How can a small antibody domain grip a surface where oily side chains sit among charged ones? This site on bacterial 6-carboxy-5,6,7,8-tetrahydropterin synthase, formed by a helix and nearby loops, poses that problem. Covering nonpolar surface generally pays, but polar groups that lose their water need new partners.

Target sequence: MKRLYTISTEVHFSASHSLRGYDGGCARVHGHNWVLRVYYEFTSLDSSGLTIDYGLLKEMVEKVIMPVFDHRHINDIEPFDRINPTSENIAAEIFRMCKENISFPNGELMVVELWETPTDMVRYSEEEE

Starting nanobody (VHH) sequence: QLQLVESGGGLVQAGGSMRLSCAASGSVDGYAMGWHRQAPGKQRELVAAIQIDYTIYDDSVKGRFTISRDNTKNTVYLQMNSLKVEDTAVYYCARFVYSGGQSTHYWGQGTQVTVSS

All structures and changes in binding described here come from computation, not measurement. Each trial compares one mutation with the reference, the best design so far. Residues are numbered sequentially along each chain, not by an antibody convention.

## Trial 1: Tyr54His

The starting design has no reliable pose on the target, so the contacts of its CDR2 residue Tyr54 are unknown. Would you keep Tyr54His or drop it?

Prediction: Drop it; binding suffers. The variant cannot be placed reliably either, so no contact explains the result. A smaller, more polar ring may suit this position less well.

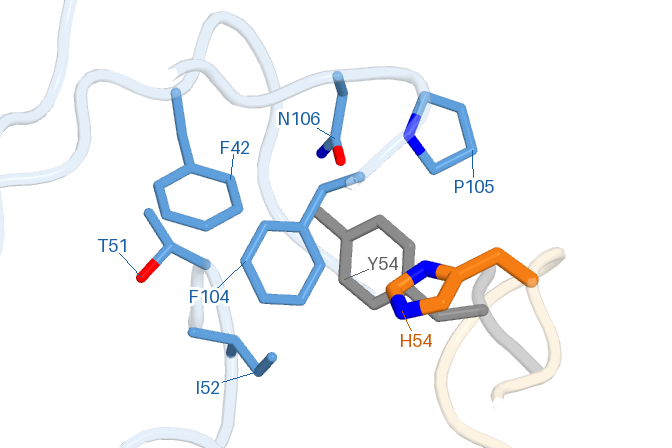
Tyr54His near target Ile52, Phe104 and Pro105, with the old side chain in gray, the new one in orange and target residues in blue. Dashes in these pictures mark polar contacts in a single prediction; a bond that most other predictions lack is treated as absent in the text.

## Trial 2: Tyr54Phe

This mutation removes only the hydroxyl of binder Tyr54, whose partners remain unknown. Does Tyr54Phe give a better binder, a worse one or an equivalent?

Prediction: About equivalent, so the reference stands. The pose is still uncertain, but the hydroxyl seems dispensable in this background.

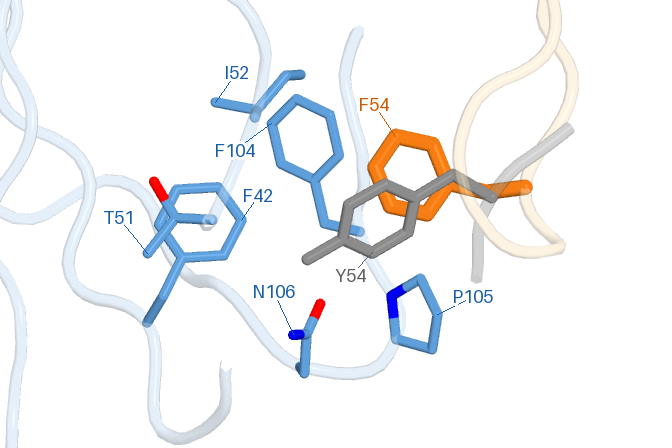
Tyr54Phe beside target Phe42, Ile52, Phe104 and Pro105.

## Trial 3: Phe96Thr

Phe96 lies in the binder's CDR3, with no contacts that can yet be trusted. What's the verdict on Phe96Thr?

Prediction: Unfavourable, with weaker binding, and Phe96 stays. Without a dependable pose, one can only guess that small, polar threonine gives up useful hydrophobic surface.

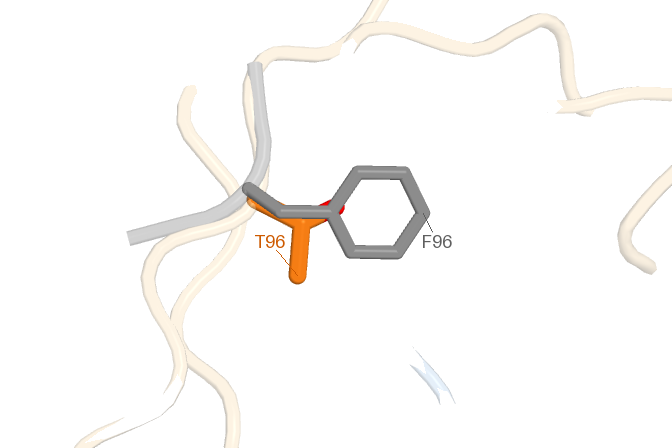
Phe96Thr, with the old binder laid onto the new pose and no target residue near enough to draw.

## Trial 4: Ile52Asp

Ile52Asp puts an acid in place of a hydrophobic CDR2 residue whose partners are unresolved. Does binding go up, go down or stay flat?

Prediction: Up, and this variant becomes the reference. The binder now takes a well-defined pose, with its Asp52 against target Asp46. Two neighbouring acids do not explain a gain, though this polar target loop may accommodate aspartate more readily than isoleucine.

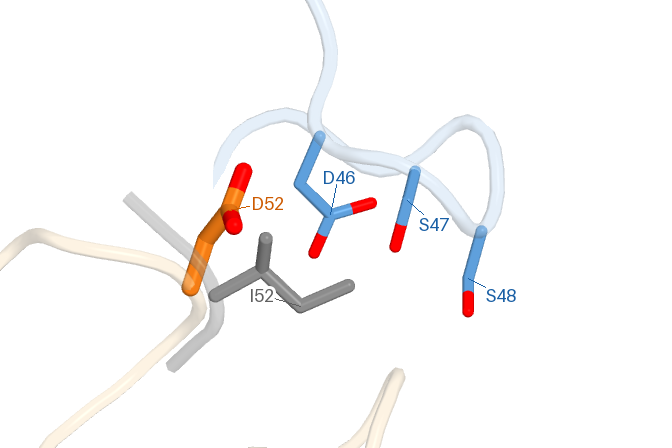
Ile52Asp beside target Asp46, Ser47 and Ser48.

## Trial 5: Gln51Leu

In CDR2, binder Gln51 rests against target Ile52 and hydrogen-bonds to the target's Asp46 and Asp53 backbone. Would you expect Gln51Leu to destabilise the complex?

Prediction: Yes, the complex is likely much less stable, so Gln51 stays. The variant has no reliable pose. Leucine is similar in size but its side chain cannot hydrogen-bond, which suggests that the glutamine amide anchors this loop.

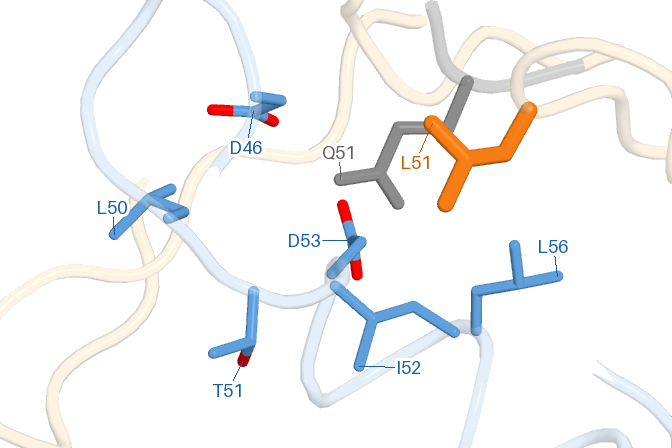
Gln51Leu among target Asp46, Thr51, Ile52 and Asp53.

## Trial 6: Val97Gly

Val97, in the binder's CDR3, only grazes target Asp53. What binding outcome would you expect from Val97Gly relative to the reference?

Prediction: Likely improved, and the mutation is carried forward. Gly97 makes no lasting target contact, but binder Tyr98 now lies against target Gly55 and Lys58, while binder Phe96 loses its contact with Gly55. Glycine's flexibility may let the loop settle its neighbour onto the helix.

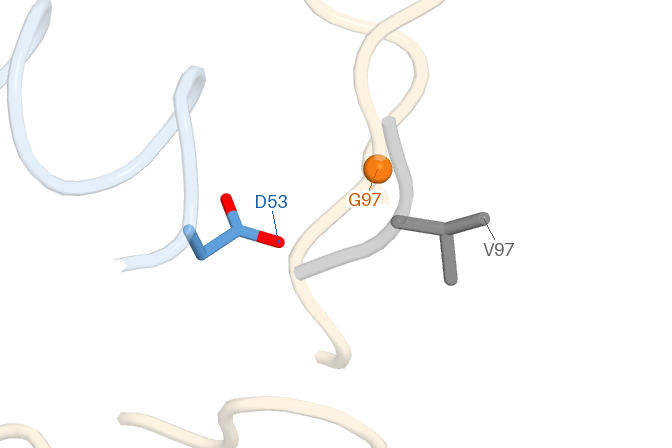
Val97Gly near target Asp53.

## Trial 7: Asp52Asn

Binder Asp52 sits against target Asp46, despite their like charges, and hydrogen-bonds to the side chain and backbone of target Ser47. Would you keep Asp52Asn or drop it?

Prediction: Drop it; binding suffers. Asn52 touches and hydrogen-bonds to target Asp46, and binder Tyr54 gains contacts with target Phe42 and Asn106, including a hydrogen bond to the latter. Both bonds to Ser47 disappear, however, and they seem to be worth more than relief from the repulsion.

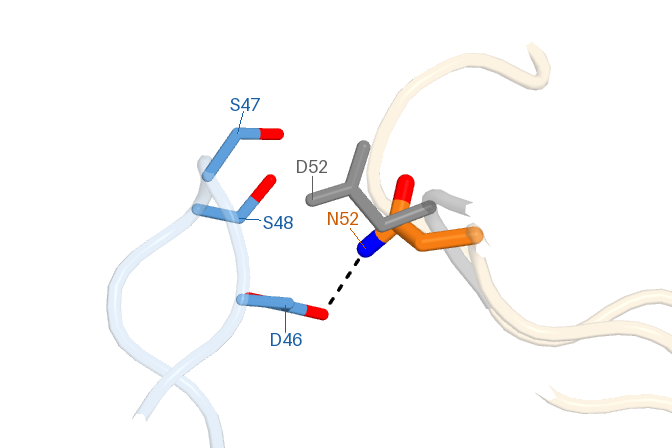
Asp52Asn with target Asp46, Ser47 and Ser48.

## Trial 8: Phe96Arg

The ring of binder Phe96 now leans on target Leu56. Is the Phe96Arg variant a better binder, a worse one or equivalent?

Prediction: A far worse binder, so the reference is unchanged. The variant can no longer be positioned with confidence. A flexible, charged side chain is probably a poor substitute for a ring that covers leucine.

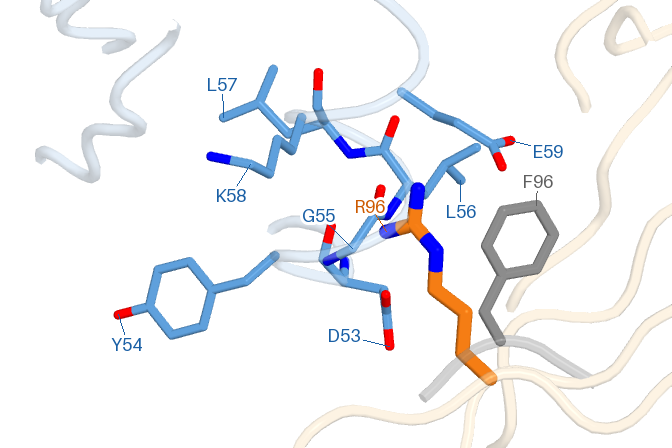
Phe96Arg laid onto the earlier design's pose, near target Asp53, Gly55, Leu56 and Glu59.

## Trial 9: Asp52Tyr

Asp52Tyr places a large ring where the binder's aspartate touches target Asp46 and hydrogen-bonds to target Ser47. What's the verdict?

Prediction: Unfavourable, with much weaker binding, and Asp52 stays. Tyr52 touches both target residues but hydrogen-bonds to neither, and binder Tyr54 loses contact with target Ile52. The extra bulk may displace CDR2, compounding the loss of the Ser47 bonds.

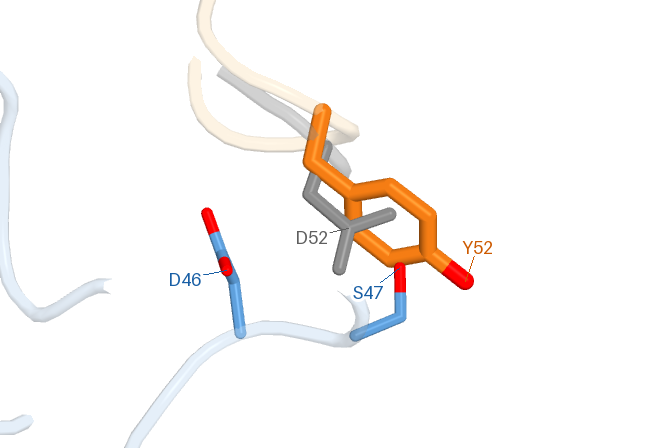
Asp52Tyr next to target Asp46 and Ser47.

## Trial 10: Ile56Tyr

Binder Ile56, in CDR2, contacts Leu56 and Met60 on the target helix. Is binding up, down or flat after Ile56Tyr?

Prediction: Up by a large margin, making this the new reference. Tyr56 retains only the Met60 contact, but binder Phe96 gains contacts with target Gly55 and Glu59. The broad ring may seat the binder better along the helix, so that part of the benefit arises in another loop.

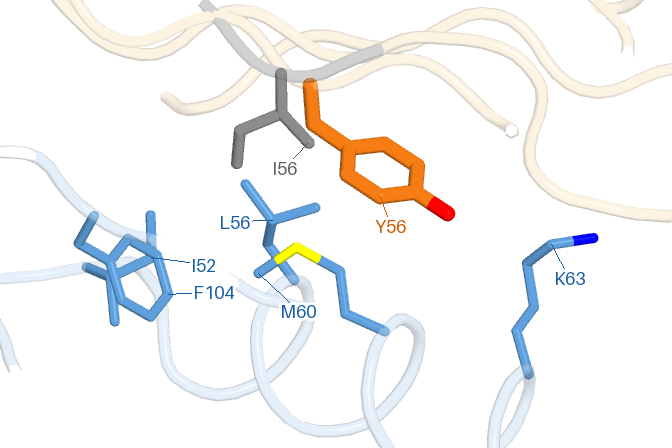
Ile56Tyr among target Leu56, Met60, Lys63 and Phe104.

## Trial 11: Tyr54Ile

Binder Tyr54 nestles against target Ile52, Phe104 and Pro105 and hydrogen-bonds to the backbone of target Ser103. Would you expect Tyr54Ile to destabilise the complex?

Prediction: Yes, and severely, so Tyr54 stays. Ile54 still touches Phe104 and Pro105, but loses the Ile52 contact and the hydrogen bond. A short, branched side chain apparently cannot span this patch as the ring does.

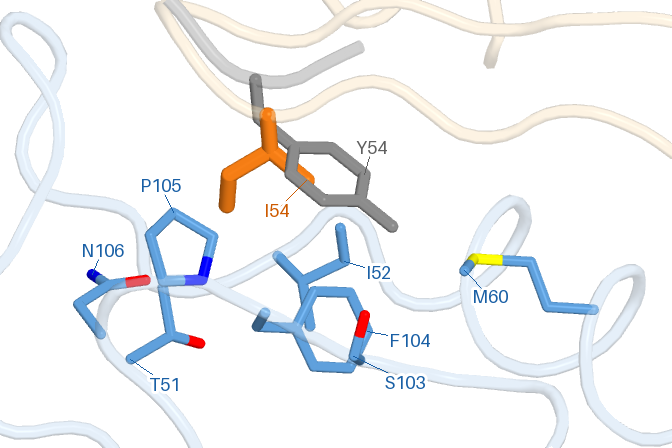
Tyr54Ile with target Ile52, Ser103, Phe104 and Pro105.

## Trial 12: Phe96Arg with Tyr56 present

In the current reference, binder Phe96 covers target Gly55, Leu56 and Glu59. How would you expect Phe96Arg to compare in this setting?

Prediction: Likely much impaired relative to the reference, which stands. Arg96 forms salt bridges with target Asp53 and Glu59 and a hydrogen bond to the Gly55 backbone, while binder Leu46 gains contact with Glu59. Yet position 96 leaves target Leu56, binder Tyr98 leaves target Gly55 and Lys58, and binder Asp52 loses a hydrogen bond to target Ser47. The new charge pairs seem unable to repay this disruption.

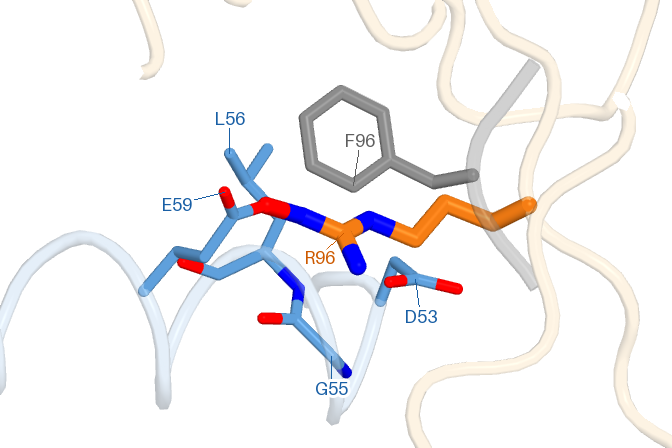
Phe96Arg beside target Asp53, Gly55, Leu56 and Glu59.

## Trial 13: Tyr54Leu

Tyr54Leu replaces the binder ring that spans target Ile52, Phe104 and Pro105 and bonds to the Ser103 backbone. Would you keep this variant or drop it?

Prediction: Drop it; binding suffers. Leu54 holds on to Ile52 and Phe104 but loses Pro105 and the hydrogen bond, and binder His36 no longer presses against target Glu59. The penalty is milder than with isoleucine, perhaps because leucine still reaches target Ile52, but hydrophobicity alone appears insufficient.

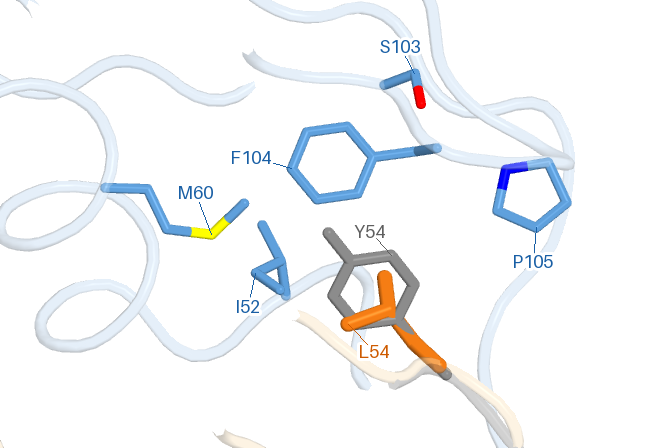
Tyr54Leu near target Ile52, Ser103, Phe104 and Pro105.

## Trial 14: Tyr56Phe

Binder Tyr56 rests on target Met60. Does Tyr56Phe make the binder better, worse or equivalent?

Prediction: Roughly equivalent, so the reference keeps Tyr56. Phe56 touches target Met60 and Lys63, and the backbone of binder Leu46 gains a hydrogen bond to that lysine. The ring probably matters more here than the hydroxyl.

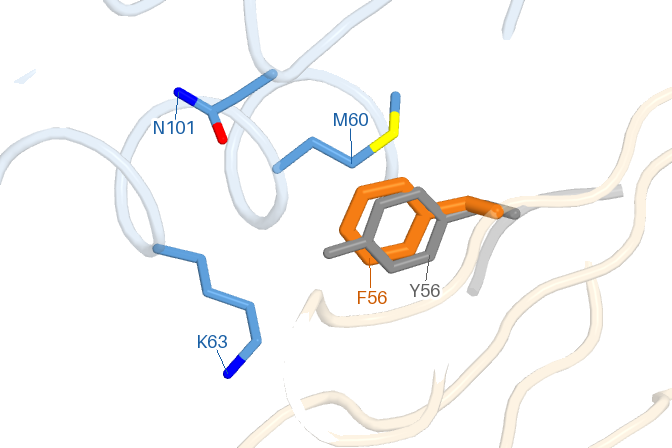
Tyr56Phe with target Met60, Lys63 and Asn101.

## Trial 15: Tyr56Asp

Tyr56Asp exchanges the binder ring lying on target Met60 for a short acid. What's the verdict?

Prediction: Unfavourable, with weaker binding, and Tyr56 stays. Asp56 still touches Met60, and the binder's Leu46 backbone again bonds to target Lys63. A small, charged group is presumably a poorer partner for methionine than an aromatic face.

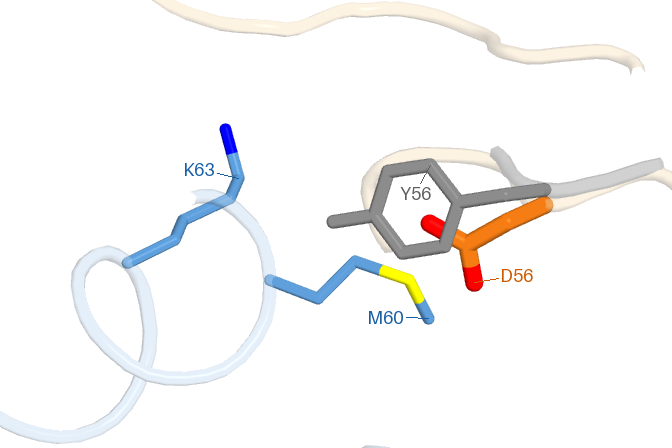
Tyr56Asp beside target Met60 and Lys63.

## What does this target want from a binder?

The best design in the series carries Ile52Asp/Ile56Tyr/Val97Gly. It has a confidently modelled interface and is predicted to bind far better than the start.

Final sequence: QLQLVESGGGLVQAGGSMRLSCAASGSVDGYAMGWHRQAPGKQRELVAAIQDDYTYYDDSVKGRFTISRDNTKNTVYLQMNSLKVEDTAVYYCARFGYSGGQSTHYWGQGTQVTVSS

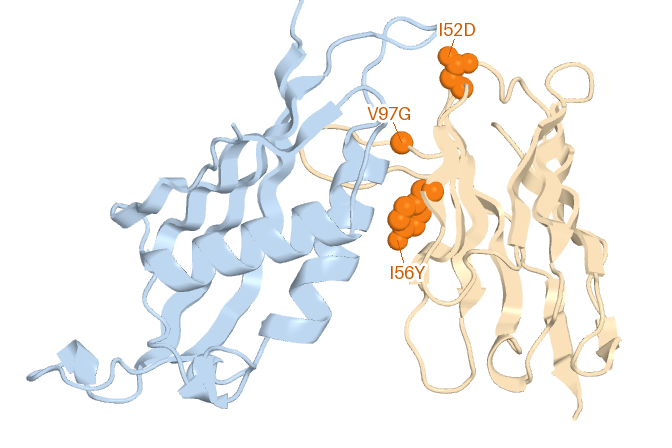
The whole final complex, with the target in pale blue, the binder in pale orange and Ile52Asp/Ile56Tyr/Val97Gly as orange spheres.

The predictions favour aromatic rings over the site's nonpolar patches: binder Tyr54 on target Ile52, Phe104 and Pro105, tyrosine or phenylalanine at binder position 56 on target Met60, and binder Phe96 on target Gly55, Leu56 and Glu59. Glycine is preferred to valine at binder position 97, probably because it helps Tyr98 reach the helix.

Along the target's polar loop, they favour specific hydrogen bonds: binder Gln51 to target Asp46 and the Thr51 and Asp53 backbone, and binder Asp52 to target Ser47. In the model, binder His36 and His105 also hydrogen-bond to target Glu59, and binder Glu45 and Asp58 form salt bridges with target Lys63, although no trial tests these residues.

On the binder, the predictions argue against histidine or aliphatic residues at position 54, isoleucine or aspartate at 56, threonine or arginine at 96, and replacements at 51 or 52 that give up the loop's hydrogen bonds. They do not favour adding a salt bridge or removing a repulsion at the cost of a well-seated ring or those bonds.